# Designing a minibinder against a Bacillus DUF3885 protein

The target was a DUF3885 domain-containing protein from Bacillus, possibly a single domain of it.

Target sequence: MSDQITSFLKSHFPNLVLTPPLFYGWHFGLRFEVADWSLGEESVVLEKAGDRALKIVRYAFDPEDDILFVTDVYTQHEHELMKQKLLVYQKYVRRQVRNRLRHELLTFVRSELDEPLTLERFTLTCQLQDIRLRPLLHAICQEDFYGPNQIMNGKLGYEIYLINLSKQMIFHLYDDRGCDLIAATSL

Starting minibinder, 91 residues: MKIEEVVKLVLKMFFKEFVERAEKIIEKMKEEFGIEGELGLSVEPRDPEANLEFFKELVEKRGKEVYSPEEIEYILREIEKELERVRRRKR

Modelled complex:
């Protein structure tokens, strides 16, 4: 369960804390800026940002690659997410693989607040081709702008990571501004 | 030489295949789609002490694969200087 992601990170990304920004938190990384606000209209900028992120993922990853589709949700209390529906797997992953979804509760302390925060981590083992990438990436780019939240039925903060087990890489589209792609090192 | 330059050389020499792949991705994205990208090779993440220890261990265990003894001595000295600086700030 949680051992799969923990074992993978320990083996291939030792000492990585899986939190944004990945580009500055690891030895090797790529950062792409995908939004271009000189294009004018907000809807055009966001549509192009999603399309650019899609091109990056499709070039870097193969459809048959094994993926851990991770959604981290930040909560103040352990039960907050029980009253909201996590929509991302229902909307953006093929039905046949959804029963592999795992859930775990994590706690960490931020030095500035000196309070524990709860992190609810959802992990789904699938292949890249099981993910509806285009609508997923567009939903992430639009999260701060228009429309109902397509990731959750609610306002909780989240991060989505596509961990590529086949190529030992991690992709993170943090919002419409850009994305990070990091790769494993080993001794 | 600055520690960042030392680290970049170490990463490029030991992980050449990954660096070359990353550069190809950047080139492809720019040429085909006009997407600008940046390659990062870093010692300044959230835990600089842990990262410097990783680089030190890499050079100690595998340095002879790519560097002369004189180069290894220089690289390790630069890493140790930065480790001492980072550890002093934590006190």
């Amino acid at each position: 369960m949680s051992d799969q992601i923990t074992s993978f990170l320990k083996s291939h990304f030792p000492n990585l804390v899986l939190t944004p920004p990945l580009f500055y938190g690891w030895h090797f990384g790529l950062r792409f800026e995908v939004a271009d606000w000189s294009l004018g209209e907000e809807s055009v900028v966001l549509e192009k940002a999603g399309d650019r992120a899609l091109k990056i993922v499709r070039y870097a990853f193969d459809p048959e690659d094994d993926i851990l589709f991770v959604t981290d949700v930040y909560t103040q209390h352990e039960h907050e997410l029980m009253k909201q529906k996590l929509l991302v797997y229902q909307k953006y992953v093929r039905r046949q693989v959804r029963n592999r979804l795992r859930h775990e509760l994590l706690t960490f302390v931020r030095s500035e607040l000196d309070e524990p925060l709860t992190l609810e981590r959802f992990t789904l083992t699938c292949q890249l081709q099981d993910i509806r990438l285009r609508p997923l990436l567009h939903a992430i780019c639009q999260e701060d702008f228009y429309g109902p939240n397509q990731i959750m039925n609610g306002k909780l903060g989240y991060e989505i990571y596509l961990i590529n087990l086949s190529k030992q890489m991690i992709f993170h589209l943090y919002d419409d501004r850009g994305c990070d792609l990091i790769a494993a090192t080993s001794l | 030489m600055k520690i960042e330059e030392v680290v970049k050389l170490v990463l490029k020499m030991f992980f050449k295949e990954f660096v070359e792949r990353a550069e190809k991705i950047i080139e492809k994205m720019k040429e085909e789609f006009g997407i600008e990208g940046e390659l990062g090779l870093s010692v300044e993440p959230r835990d600089p002490e842990a990262n410097l220890e990783f680089f030190k261990e890499l050079v100690e265990k595998r340095g002879k694969e790519v560097y002369s003894p004189e180069e290894i001595e220089y690289i390790l000295r630069e890493i140790e200087k930065e480790l001492e600086r980072v550890r002093r700030r934590k006190r």

The site centred on a target strand bearing hydrophobic F28, L30 and F32, flanked by a helix carrying K55, I56 and Y59 and by loops including H27. Binder strand 1 paired with the target strand, helix 2 lay across the hydrophobic surface, and helix 3 met target H27 and L187.

All structures and outcomes were computed, and none was confirmed by experiment. Each variant was built on the best design so far, and its changes were carried forward only where stated.

## 1. E38D and R46L

The E38D, R46L variant was predicted to bind the target worse than the starting design. In binder strand 1, the shorter aspartate kept the backbone hydrogen bond to target R31 but no longer reached target F23. Leucine at loop position 46, lacking arginine's side-chain donors, lost the hydrogen bonds to the target backbone at T19, P20 and P21. Either loss could have mattered.

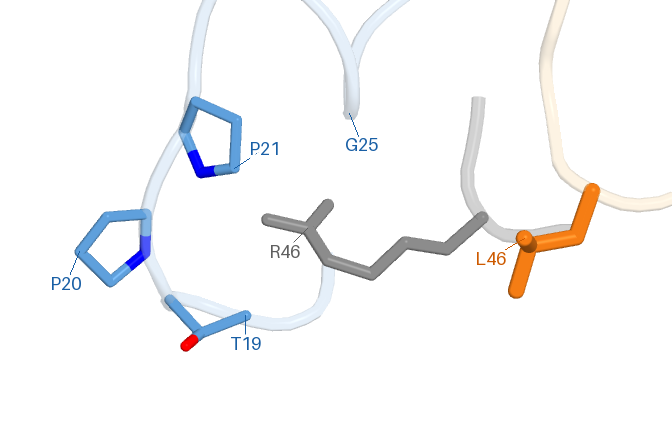
R46L near target T19, P20 and P21, with the old side chain gray, the new one orange and target residues blue. Dashes in these pictures mark polar contacts in a single prediction; some don't hold up in repeat predictions, and the text doesn't count them.

## 2. G40N and N51A

In the modelled complex, the G40N, N51A variant bound less favorably than the best design so far. Binder G40 had paired with the backbone of target G29, while N51 in helix 3 had only grazed target H27. The variant could not be placed reliably, so crowding of the paired strands by asparagine remained a conjecture.

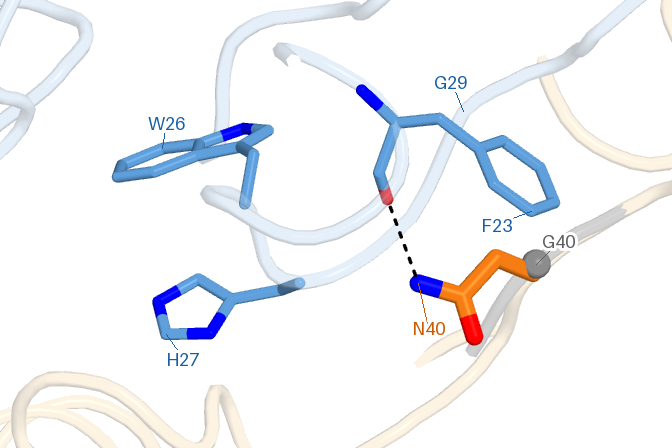
G40N near target F23, W26, H27 and G29.

## 3. A22L and V43S

When A22L and V43S went into the binder, predicted affinity rose. In helix 2, alanine had touched only target L30, whereas leucine also reached F28 and G29. Binder I25 gained target A60, and loop position 43 made no lasting contact in either form. Fuller hydrophobic packing was a plausible cause, though neither change was tested alone. Both were kept.

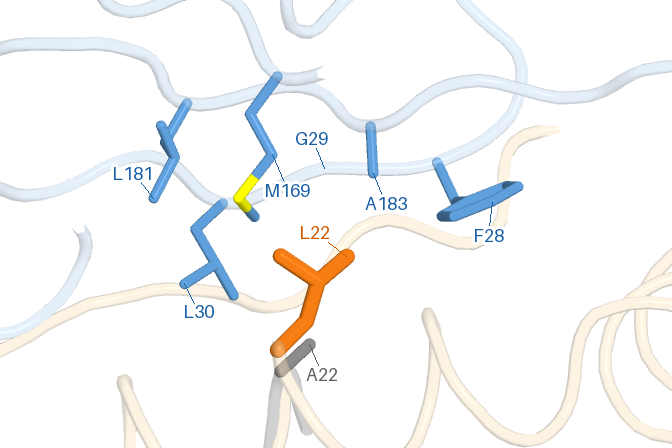
A22L near target F28, G29 and L30.

## 4. F15S and E36S

Swapping in F15S and E36S left a weaker predicted binder. Loop residue F15 had rested against target F28, T185 and S186, and serine held none of them. Binder F14 picked up target F28 and T185, but binder L22 lost target G29. Since loop position 36 kept its backbone bond to target E33, the missing aromatic ring seemed the likelier cause.

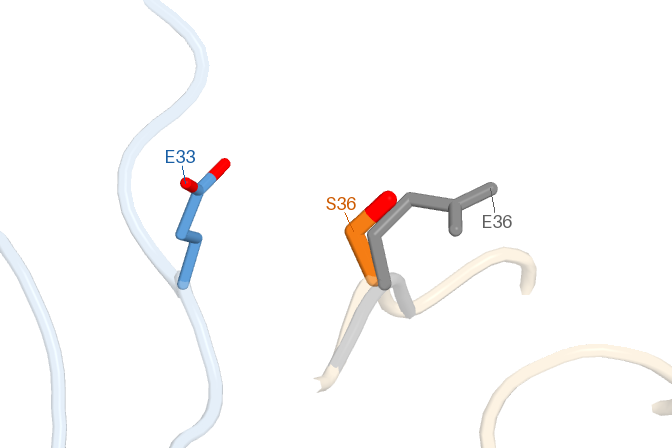
E36S beside target E33.

## 5. L22T and E57F

The L22T, E57F variant was predicted to bind far worse. Binder L22 had covered target F28, G29 and L30, and E57 in helix 3 had touched target L187. Small, polar threonine may have suited the hydrophobic strand poorly, but no dependable arrangement of the complex emerged, and the two effects could not be separated.

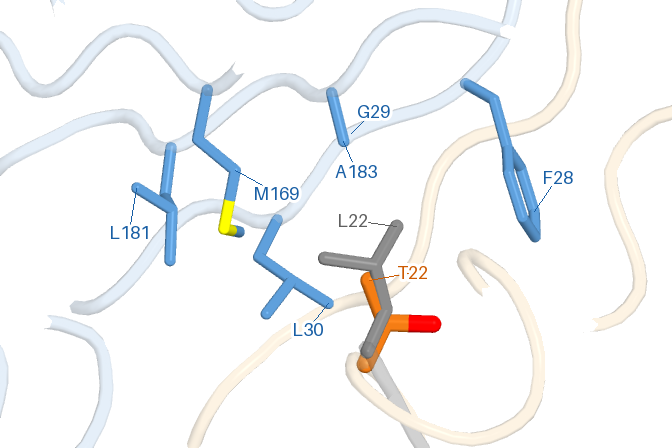
L22T near target F28, G29 and L30.

## 6. F18S

In the computed complex, the F18S variant bound about as favorably as the best design so far. In helix 2, phenylalanine had contacted target F28, Q168 and A183. Serine retained the F28 contact and hydrogen-bonded to the backbone of target A184, perhaps offsetting the lost packing. The change was not adopted here.

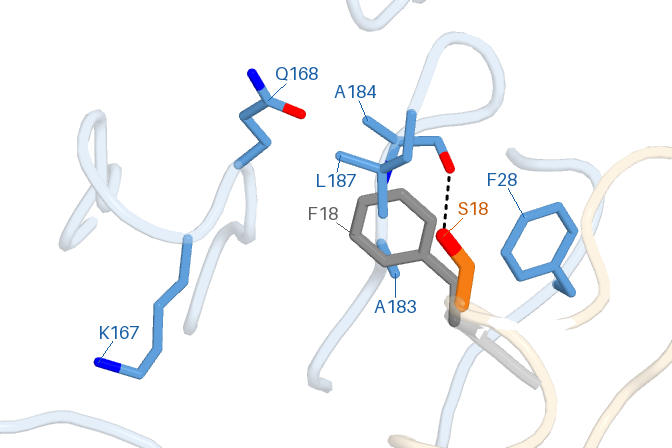
F18S near target F28, Q168, A183 and A184.

## 7. F18S, F33Y and N51H

With F18S, F33Y and N51H in the binder, predicted affinity rose. In helix 2, S18 kept only target F28, and Y33 met target K55 as phenylalanine had. In helix 3, histidine preserved the hydrogen bond to target H27 and added packing against it, although binder F54 and E57 lost target L187. F18S alone had been neutral, which pointed to the other changes or the combination. All three were kept.

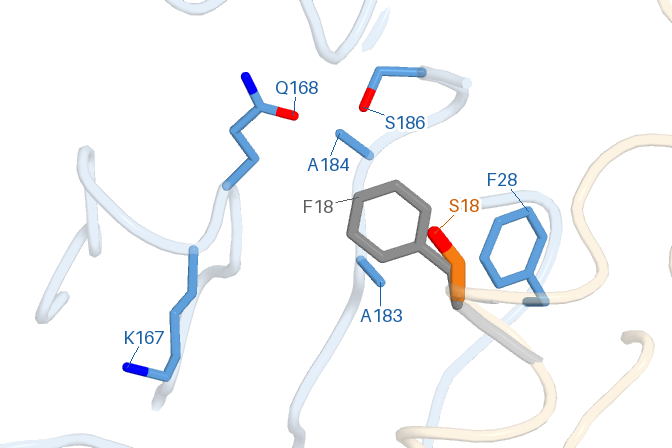
F18S near target F28, K167, A184 and S186.

## 8. I26N and R62W

Introducing I26N and R62W weakened predicted binding. In helix 2, I26 had spanned target L30 and F32. Asparagine held only L30, and binder I25 also lost target F32. In helix 3, tryptophan merely brushed target L187, where arginine had packed. A polar amide probably fitted the hydrophobic patch badly, though either change could have contributed.

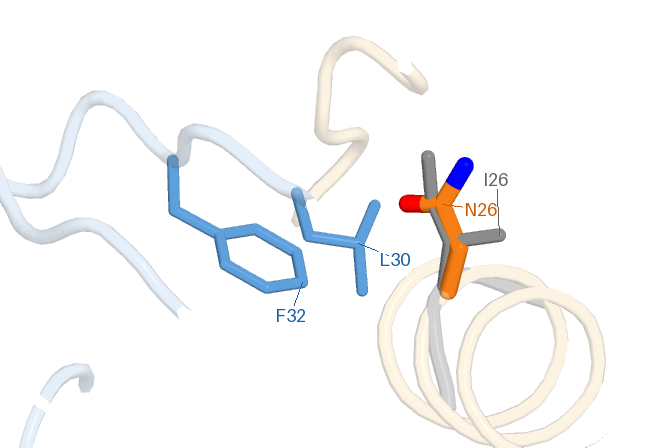
I26N near target L30 and F32.

## 9. V66K

The V66K variant was predicted to bind worse. Neither residue at this helix 3 position touched the target consistently. Elsewhere, binder R46 lost its backbone bond to target Y24, while binder F54 and F55 gained target P14 and H27, respectively. The effect was presumably indirect, and the contacts did not settle its cause.

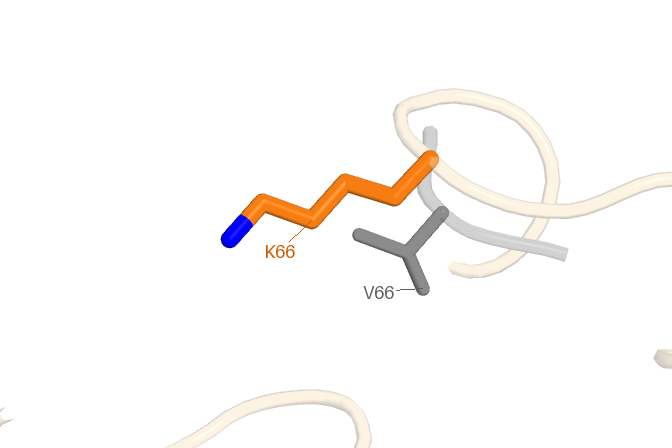
V66K, with the old binder laid onto the new pose and no target residue close enough to draw.

## 10. E38D, F54L and R62S

When modelled with the target, the E38D, F54L, R62S variant bound less favorably than the best design so far. Aspartate again kept the backbone bond to target R31 and lost target F23. In helix 3, position 54 gave up target H27 and T185, and position 62 gave up target L187. Every shortened side chain shed packing, so none could be blamed alone.

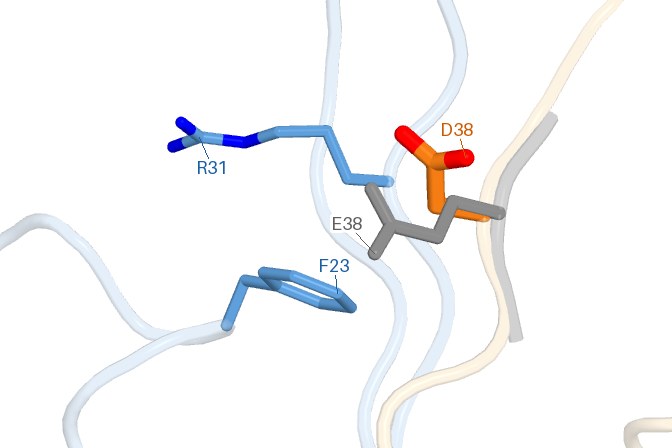
E38D near target F23 and R31.

## 11. L11V

When L11V went into the binder, predicted affinity rose. Valine in helix 1 touched target F28 just as leucine had, and binder F55 gained contact with target H27. The smaller side chain may have let helix 3 settle differently in this design. The change was kept.

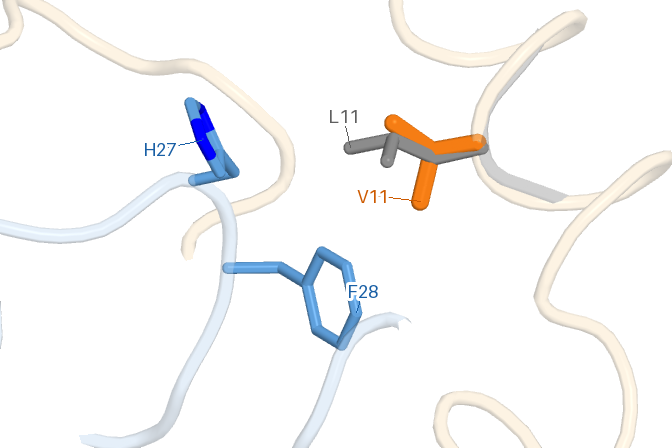
L11V near target H27 and F28.

## 12. K30R, R46Y and D47N

Swapping in K30R, R46Y and D47N gave a weaker predicted binder. Binder R46 had hydrogen-bonded to the backbone of target P20 and Y24 and lain against G25, whereas tyrosine only skimmed Y24 and G25. Position 30 in helix 2 and loop position 47 had no stable target contacts before or after, making the lost arginine the leading suspect.

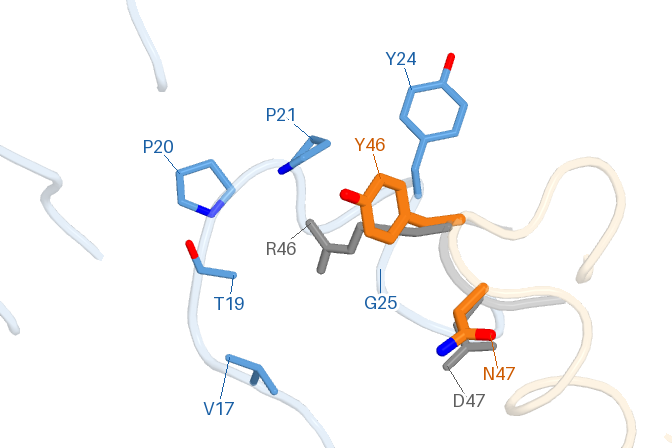
R46Y and D47N near target P20, Y24 and G25.

## 13. S42N and R46Y

The S42N, R46Y variant was predicted to bind worse. At loop position 42, asparagine kept the backbone bond to target H27, packed against that residue and added a hydrogen bond to the backbone of target W26. Binder Y46 touched target G25 but lacked the bonds to P20 and Y24. The new contacts apparently did not make up for those lost.

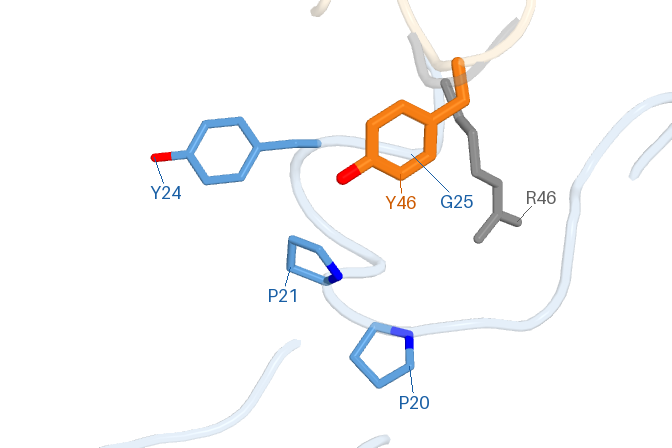
R46Y near target P20, P21, Y24 and G25, with the old binder laid onto the new pose.

## 14. V11L and F55Y

In the modelled complex, the V11L, F55Y variant bound more favorably than the best design so far. Position 11 still touched target F28. In helix 3, tyrosine kept the packing against target H27 and added a hydrogen bond to it, while binder H51 lost its own bond to H27 and gained contact with target W26.

Restoring leucine left F55Y as the only difference from variant 7, so tyrosine accounted for the gain over that design, plausibly through its hydroxyl. Both changes were kept.

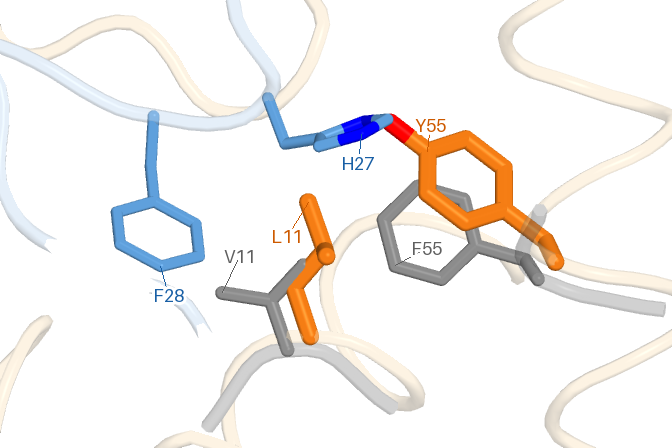
V11L and F55Y near target H27 and F28.

## 15. L11V, E17M and P45M

With L11V, E17M and P45M in the binder, predicted affinity fell sharply. Valine still met target F28, position 17 in helix 2 lost a faint contact with target L187, and loop position 45 still grazed target Y24. Binder E44 lost its packing against that tyrosine. These small shifts did not explain so large a drop. Removing proline may have loosened the loop, and valine, helpful earlier, may have behaved differently alongside binder Y55.

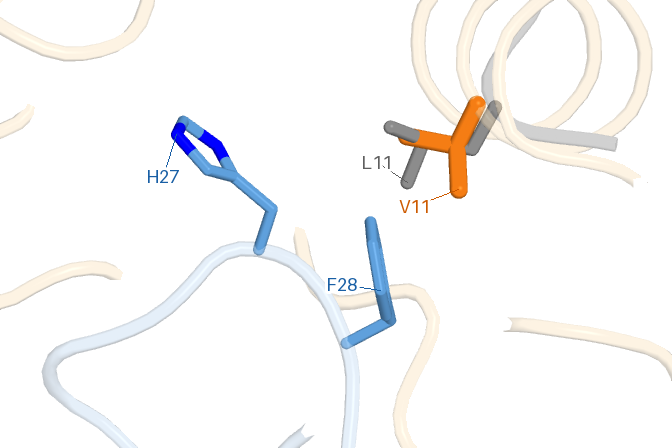
L11V near target H27 and F28.

## What the target wanted from a binder

Variant 14 was the best overall and was predicted to bind far better than the start. It carried F18S, A22L, F33Y, V43S, N51H and F55Y.

Final sequence: MKIEEVVKLVLKMFFKESVERLEKIIEKMKEEYGIEGELGLSSEPRDPEAHLEFYKELVEKRGKEVYSPEEIEYILREIEKELERVRRRKR

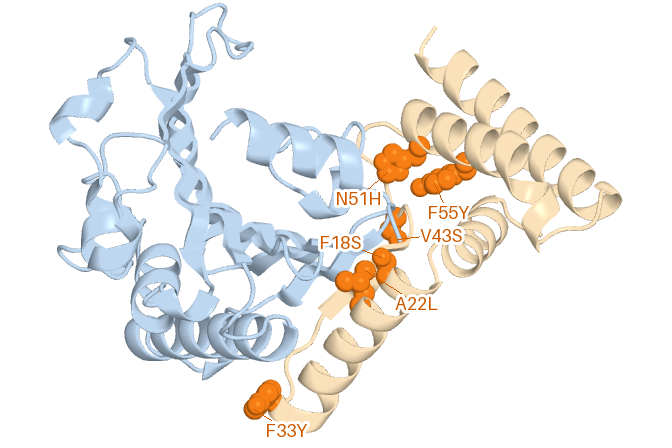
The final complex, with the target pale blue, the binder pale orange and side chains that differ from the start as orange spheres.

The predictions favored a hydrophobic face on binder helix 2, with L22, I25, I26 and M29 covering the target surface around L30, F32 and Y59. Binder L11 and aromatic F15 joined L22 against target F28, while position 18 tolerated serine. Binder E38, G40 and S42 paired through their backbones with target R31, G29 and H27, and glutamate at 38 was long enough to reach target F23.

Around this core, the predictions favored arginine at binder position 46 to hydrogen-bond with the target backbone near P20. They also favored rings at binder positions 51, 54 and 55 around target H27, especially a hydrogen-bonding tyrosine at 55.

They disfavored lysine at binder position 66, as well as variants with polar residues at 15, 22 or 26, asparagine at 40, shorter side chains at 38, 54 and 62, methionines at 17 and 45, or leucine or tyrosine at 46. Apart from V66K, these warnings came from combined changes and were less certain for any single position.